# Tuning a minibinder against an EcoRI-family methyltransferase

The starting design was a 63-residue minibinder with two helices joined by a long loop, set against a bacterial adenine-specific methyltransferase of the EcoRI family. All structures and binding outcomes here were computed predictions, not experimental measurements.

Target sequence: MSETAKNPRIYLSVDLFNAGGNGYIFTKEGAREMKHTPPNYNGGFEETESLRILNEEADIVCTNPPFSRAIEYWQILIQSKKKFIILSNVTLPISTACIPYFAQNEVRPGFHSVYWYLNPKRQLVRAAGHFFTNFPIKNRANISRLKLVPLEDIPDSYKRFDDSGVLLVDHSYIPTNYDLPFAVSTNPILNGVLECGYKIAQLTQYIPYIKGKKKFTRVLIQRV

Starting binder sequence: MSKKELEEAKKGAEKVLDLFIKRGIENPIVPIIKPELYENVNDDDLIKDLIRTMLGISSIDDL

In silico complex, binder last:
């Protein structure tokens, strides 16, 4: 680790949600406001000054972007090669835009889904989020939410074959004796199934049909 | 999360919000997580506590 690892410059992009807002760089010595207020600066990550701060001044980026723009922020952060912590929608691990990042281990989930937020007015606001990062994670606390059992031990109500013959499993059940690709919701990904000897089997989202009726979007995984 | 647990977590999150404001963070938004994860948040380790809270991990010493 370099000299910056001892006193990293943490860019807290508090927000980017408020046009004209400033970001902050934090070190052990304190906070420095990033003064960058051209007349039409909107505070967005795509602004030249925001990109300059990301690339030239930040060592670690912590941000909670609008969920509608999360994919743009992910692309910028991953391309920057900076370490990051980003709060985003729980569904990104099963979206085609983001599945390759998980398959290539460029991003991994943190331990918590977040459904409530405290805003500056001290009001509770509801949104379905999860932390994602490229930091290495040790001793994943939420791994115990996975139910790794033989296929025959999965309750019948939580396993089905779709019209294409693909096994669909629910409730974070993971069939330990099943070697073909199978479809899961976002929850097993968020709970660390890709760290338990499973891999992404298809780089695009999977949309199952049962008796011709579309079912909720999933992702295909398989034993390694 | 129960209504009681949410109110307890809100109190913890308000302490984090206050620390963000003290450190000059403008318009902070604090995610509500389990109340025990807000225990022992203090001003001296704010950066470590922010990262730990945002990652939902018990330690960042491995970073």
């Amino acid at each position: 680790m370099s000299e910056t690892a001892k006193n990293p410059r943490i860019y807290l992009s508090v927000d980017l949600f408020n046009a004209g807002g400033n970001g902050y760089i934090f070190t052990k010595e304190g906070a420095r406001e990033m003064k960058h207020t051209p007349p039409n600066y909107n505070g967005g990550f795509e602004e030249t000054e925001s990109l300059r701060i990301l690339n030239e001044e930040a060592d670690i980026v912590c941000t909670n972007p609008p969920f509608s723009r999360a994919i743009e922020y992910w692309q910028i952060l991953i391309q920057s090669k900076k370490k990051f912590i980003i709060l985003s929608n729980v569904t990104l691990p099963i979206s085609t835009a983001c599945i390759p990042y998980f398959a290539q281990n460029e991003v991994r989930p943190g331990f918590h889904s977040v459904y409530w937020y405290l805003n500056p007015k001290r009001q509770l606001v509801r949104a379905a989020g999860h932390f994602f990062t490229n930091f290495p994670i040790k001793n994943r606390a939420n791994i115990s939410r996975l139910k790794l059992v033989p296929l025959e031990d999965i309750p019948d109500s939580y396993k089905r074959f779709d019209d294409s013959g693909v096994l669909l499993v629910d409730h974070s059940y993971i069939p330990t004796n099943y070697d073909l690709p199978f479809a899961v919701s976002t929850n097993p990904i968020l709970n660390g199934v890709l760290e338990c000897g499973y891999k992404i089997a298809q780089l695009t989202q999977y949309i199952p049909y049962i008796k011709g009726k579309k079912k909720f979007t999933r992702v295909l995984i398989q034993r390694v | 999360m129960s209504k009681k647990e949410l109110e307890e977590a809100k109190k913890g999150a308000e302490k984090v919000l206050d620390l963000f404001i003290k450190r000059g963070i403008e318009n902070p938004i604090v995610p509500i997580i389990k109340p025990e994860l807000y225990e022992n948040v203090n001003d001296d380790d704010l950066i470590k506590d922010l990262i730990r809270t945002m990652l939902g991990i018990s330690s960042i010493d491995d970073l």

The binder's first helix lay across target Trp116, Leu118 and Leu124, and its Asp18 formed a salt bridge with target Arg122. In the connecting loop, binder Val30 and Ile32 made backbone hydrogen bonds to target Leu118 and Trp116, respectively. From the second helix, binder Met54 reached target Cys62 and Phe131.

Each design was made from, and compared with, the best so far, called the template. Residues belong to the binder unless labelled as the target's.

## 1. p.Ile32Leu

Loop residue Ile32 rested against target Trp116, Tyr117 and Leu124. Leucine ranked about the same, so the template stood. In a shifted pose, it kept those contacts and the backbone bond and added target Leu118, suggesting that either hydrophobic shape fitted.

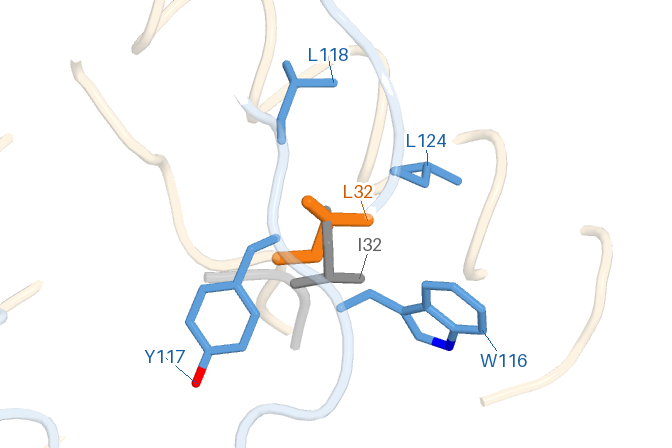
The p.Ile32Leu site, with the old side chain gray, the new one orange, and target Trp116, Tyr117, Leu118 and Leu124 blue. In every panel, a dashed line is a polar contact in that particular model; the text goes by what most predictions agree on, which may be fewer bonds.

## 2. p.Ile25Val

Ile25, also in the loop, only grazed target Tyr24. Shortening it was predicted to be harmless, though not worth keeping. Valine met that ring more fully, but the pose moved and Leu37 left target His112, perhaps offsetting the gain.

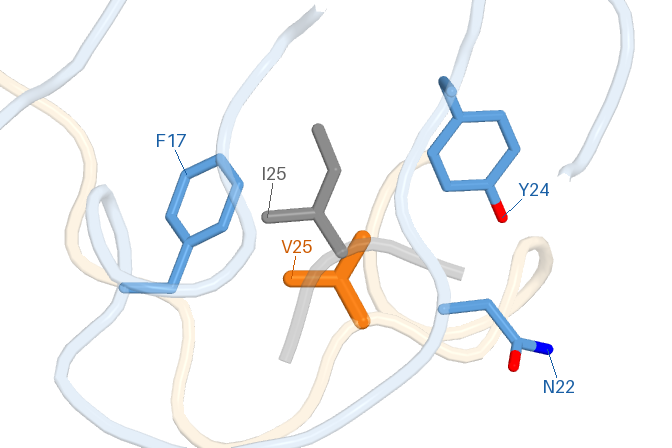
The p.Ile25Val site near target Tyr24, with the old binder overlaid on the new pose.

## 3. p.Ala13Leu

Ala13 sat in the first helix against target Leu118. The leucine design scored far below the template and could not be placed reliably on the target. The helix probably lay too close here to admit a bulky side chain.

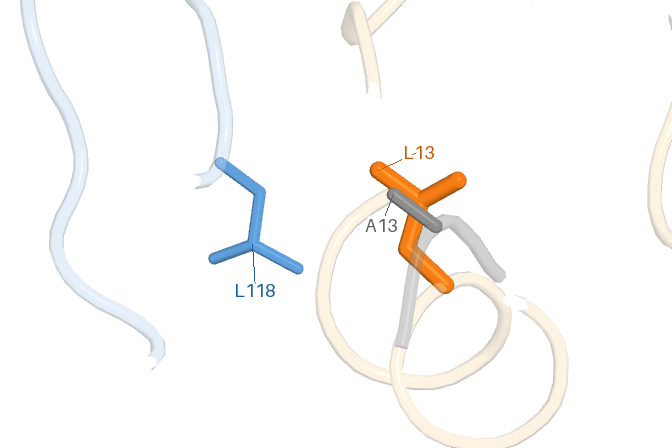
The p.Ala13Leu variant laid onto the earlier pose, beside target Leu118.

## 4. p.Ile29Met

In the loop, Ile29 leaned on target Tyr117. Methionine left the ranking essentially unchanged and was set aside. It touched target Asn119 instead as the binder shifted, apparently an even trade.

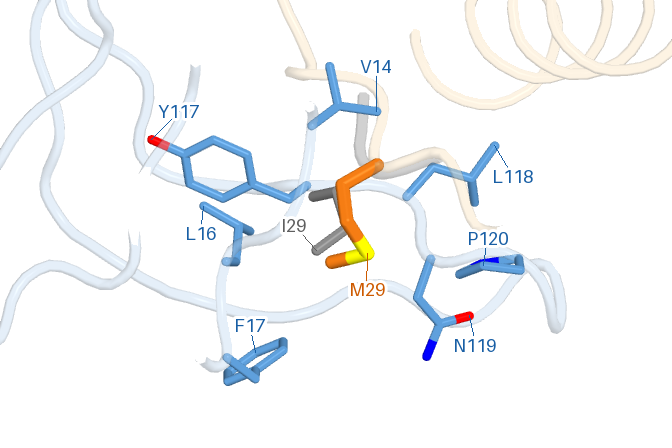
The p.Ile29Met site with target Tyr117, Asn119 and their neighbours.

## 5. p.Lys10Tyr

Lys10 stretched from the first helix over target Leu118 and Leu124. With tyrosine, the modelled interface deteriorated. The new residue kept both contacts and hydrogen-bonded to the backbone of target Arg122, but Leu6 lost target Trp116 and Leu124. That lost packing may have outweighed the polar gains.

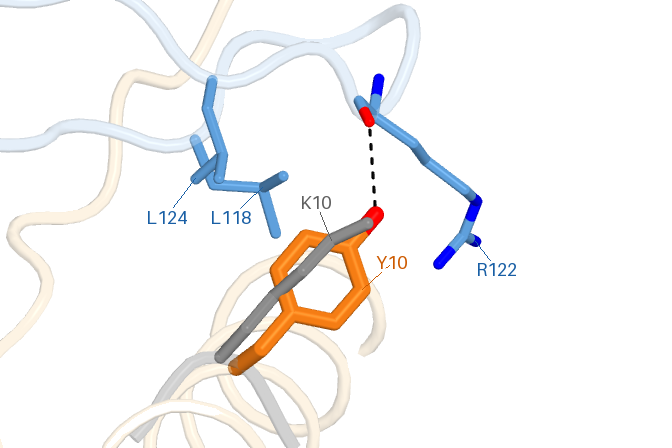
The p.Lys10Tyr site among target Leu118, Arg122 and Leu124.

## 6. p.Gly56Ser

Gly56, just beyond the second helix, had no stable target partner. Serine scored level with the template and was not retained. It reached target Phe111 in an altered pose, where gains and losses elsewhere seemed to balance.

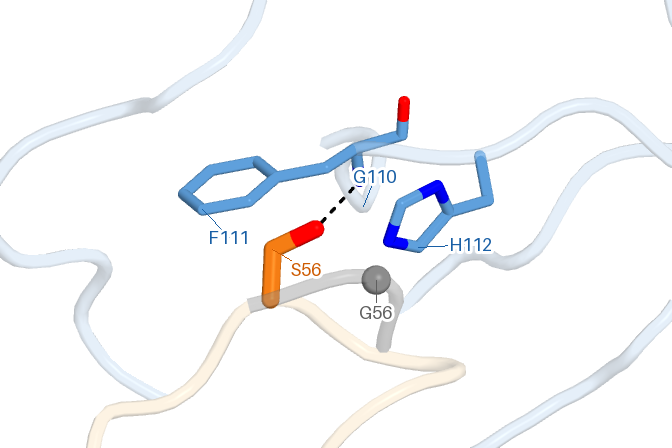
The p.Gly56Ser site beside target Gly110, Phe111 and His112.

## 7. p.Asp62Leu

Asp62, in the C-terminal tail, made no lasting contact with the target. The mutation ranked better, and this design became the template. The binder repositioned, with Leu62 and Ile60 both meeting target Phe135. Covering that aromatic ring with hydrophobic side chains plausibly supplied the benefit.

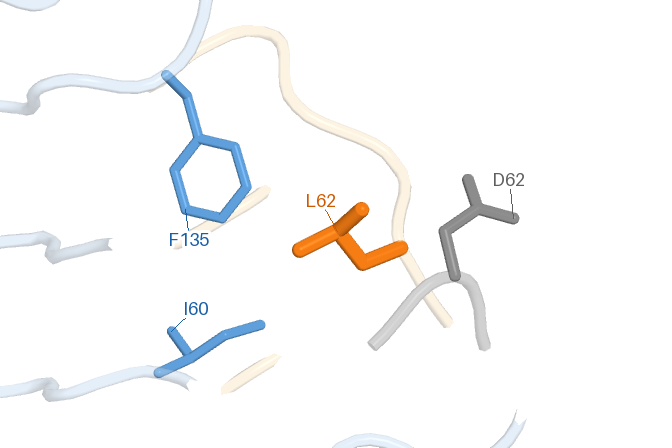
The p.Asp62Leu site near target Ile60 and Phe135, with the old binder overlaid on the new pose.

## 8. p.Lys34Ser

Loop residue Lys34 brushed target His112. Serine was predicted to be neutral, and lysine stayed. The shorter side chain found no regular partner, implying that the original contact contributed little.

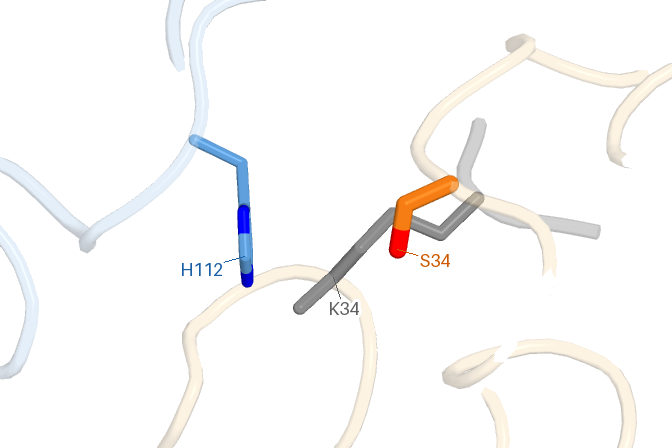
The p.Lys34Ser site beside target His112.

## 9. p.Glu26Lys/p.Thr53Ile/p.Leu62Asp

Glu26 in the loop skimmed target Ala19 and Gly20, Thr53 in the second helix lacked a stable partner, and Leu62 covered target Phe135. The combination scored above the template and replaced it, returning position 62 to aspartate.

In a new pose, Lys26 formed a salt bridge with target Glu33 and a backbone hydrogen bond to target Tyr24. Asp62 paired its backbone with that of target Lys138, while Ile53 had no consistent contact. Phe20 and Arg23 also settled against target Phe26. Reversing the charge at position 26 may have suited this acidic spot, but no mutation was tested separately on this template, so none can take the credit.

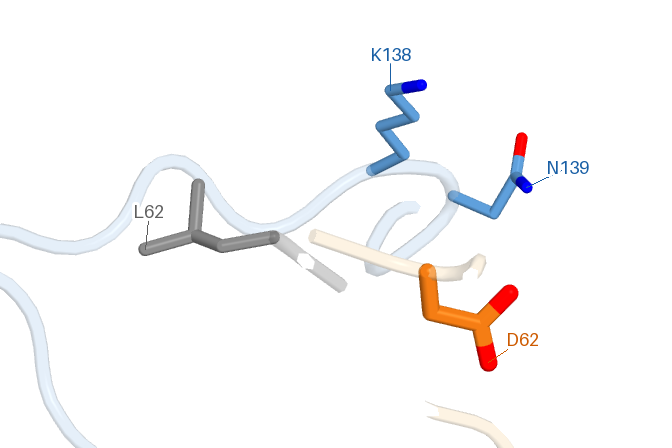
The p.Leu62Asp site near target Lys138 and Asn139, with the old binder overlaid on the new pose.

## 10. p.Ile25Val/p.Met54Leu/p.Leu55Phe

Ile25 now nestled among target Asn18, Tyr24, Phe26 and Ala31. In the second helix, Met54 contacted target Phe17, Cys62, Ile85 and Phe131, while Leu55 touched target Ile85, Thr133 and Phe135. This design ranked worse.

Val25 kept only the aromatic partners, and Leu54 scarcely reached target Phe131. Phe55 took over much of methionine's site, without Leu55's backbone bond to target Phe111. The hydrophobic patch seemed sensitive to shape, although the three effects could not be separated.

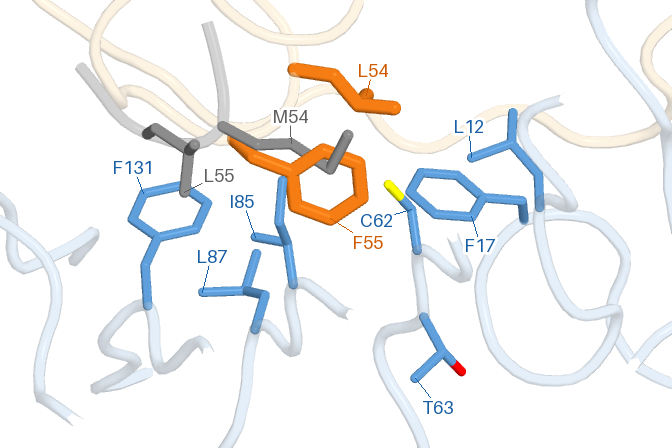
The p.Met54Leu/p.Leu55Phe sites near target Cys62, Ile85 and Phe131, with the old binder overlaid on the new pose.

## 11. p.Ile29Thr

In this template, Ile29 touched target Phe17, Asn18 and Tyr117 and shared a backbone hydrogen bond with the first of these. Threonine made no appreciable difference to the ranking and was dropped. It contacted target Ala19 and Pro120 instead but preserved the bond, which probably mattered more.

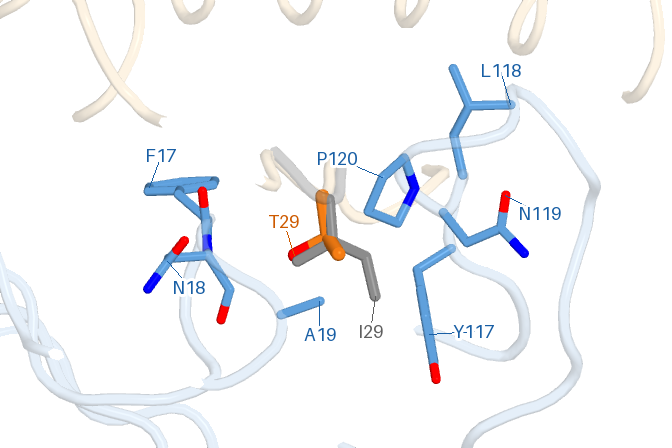
The p.Ile29Thr site with target Phe17, Ala19 and Pro120.

## 12. p.Leu55Glu

Leu55 joined the second helix to the patch around target Ile85 and bonded to the backbone of target Phe111. Glutamate was expected to reduce affinity sharply. It held no stable contact, the pose moved, and Arg23 lost target Phe26, Thr27 and Gly30. Burying a carboxylate on this largely nonpolar surface was probably too costly.

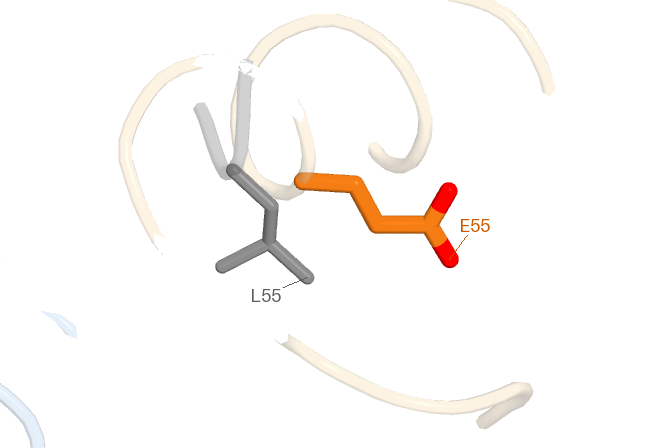
The p.Leu55Glu site, with the old binder overlaid on the new pose and no target residue near enough to draw.

## 13. p.Ile29Val

Ile29 still lay between target Phe17, Asn18 and Tyr117. Valine ranked alongside the template without displacing it. It touched target Ala19, Tyr117 and Pro120 and kept the backbone bond to target Phe17, again suggesting a tolerant position.

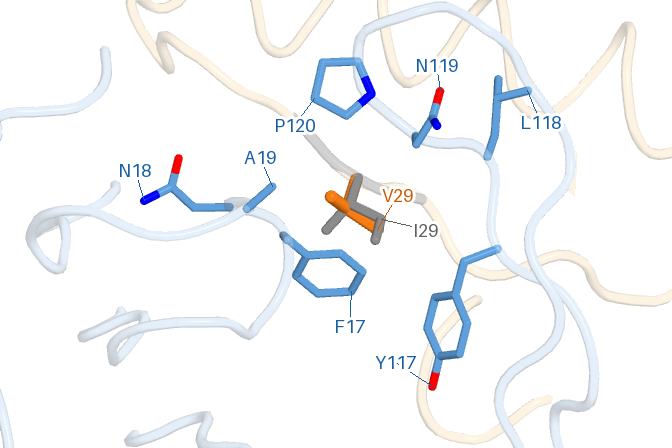
The p.Ile29Val site with target Phe17, Ala19, Tyr117 and Pro120.

## 14. p.Glu14Tyr/p.Asp18Ala/p.Pro28Val

On the first helix, Glu14 met target Leu118 and Asp18 paired with target Arg122. Loop residue Pro28 lightly touched the target around its Phe17 and Pro120. Together, the mutations were predicted to be very harmful.

Tyr14 contacted target Leu118 and Arg122, Ala18 lost the salt bridge, and Val28 remained peripheral. Removing the charge pair or proline's restraint on the loop could explain the decline, as could tyrosine's bulk.

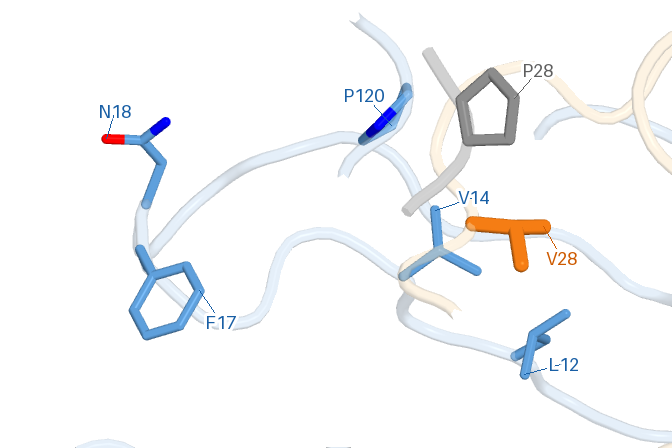
The p.Pro28Val site near target Leu12, Phe17 and Pro120.

## 15. p.Ile33Val

Ile33 lay in the loop against target His112. With valine, the modelled interface improved, making this the template. Val33 kept the contact, Ile53 gained a backbone hydrogen bond to the same histidine, and Ile29 added target Ala19 and Pro120. Trimming one carbon may have let the loop and second helix seat more closely.

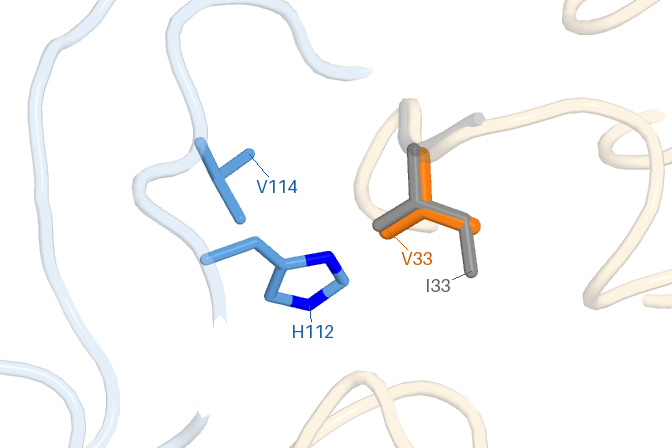
The p.Ile33Val site beside target His112 and Val114.

## 16. p.Ser59Asp

Ser59, in the tail, had no persistent target contact. Aspartate scored about the same and was not adopted. It too lacked a partner, which may explain the tolerance, although Asn27 and Ile29 lost touch with target Pro120.

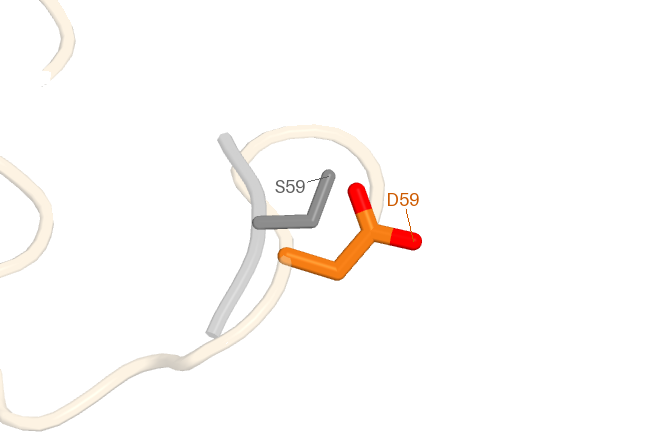
The p.Ser59Asp site, with no target residue near enough to draw.

## What the target wants from a binder

Design 15 was the best overall, carrying p.Glu26Lys/p.Ile33Val/p.Thr53Ile. It ranked far better than the start, and its interface was confidently predicted.

Final binder sequence: MSKKELEEAKKGAEKVLDLFIKRGIKNPIVPIVKPELYENVNDDDLIKDLIRIMLGISSIDDL

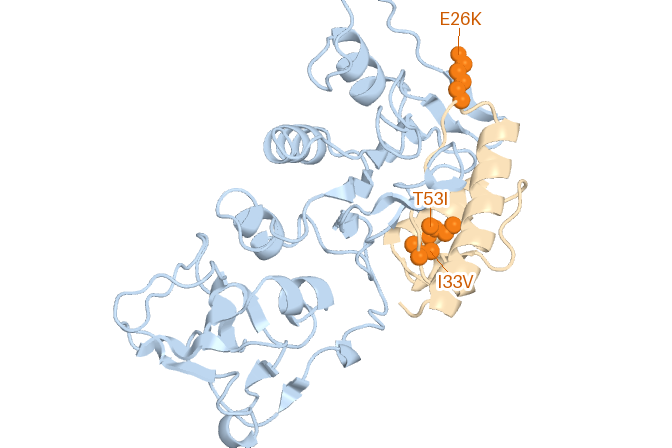
The final complex, with the target pale blue, the binder pale orange, and side chains that differ from the start as orange spheres.

Along the first helix, the predictions favored a small Ala13 against target Leu118 and a flexible Lys10 over target Leu118 and Leu124. The best design also kept acidic Asp18 opposite target Arg122, though that pair was never tested alone.

The loop supplied backbone hydrogen bonds from positions 29, 30 and 32 to target Phe17, Leu118 and Trp116, and medium-sized substitutes were tolerated at 29 and 32. Valine was preferred to isoleucine at 33, beside target His112. A positive Lys26 facing target Glu33 belonged to a favorable combination.

On the second helix, the predictions favored hydrophobic Met54 and Leu55 against the patch around target Ile85 and Phe131. They argued most strongly against bulk at 13, a negative charge at 55, and the combined mutations at 14, 18 and 28. Tyrosine at 10 and the joint reshaping of 25, 54 and 55 were also disfavored.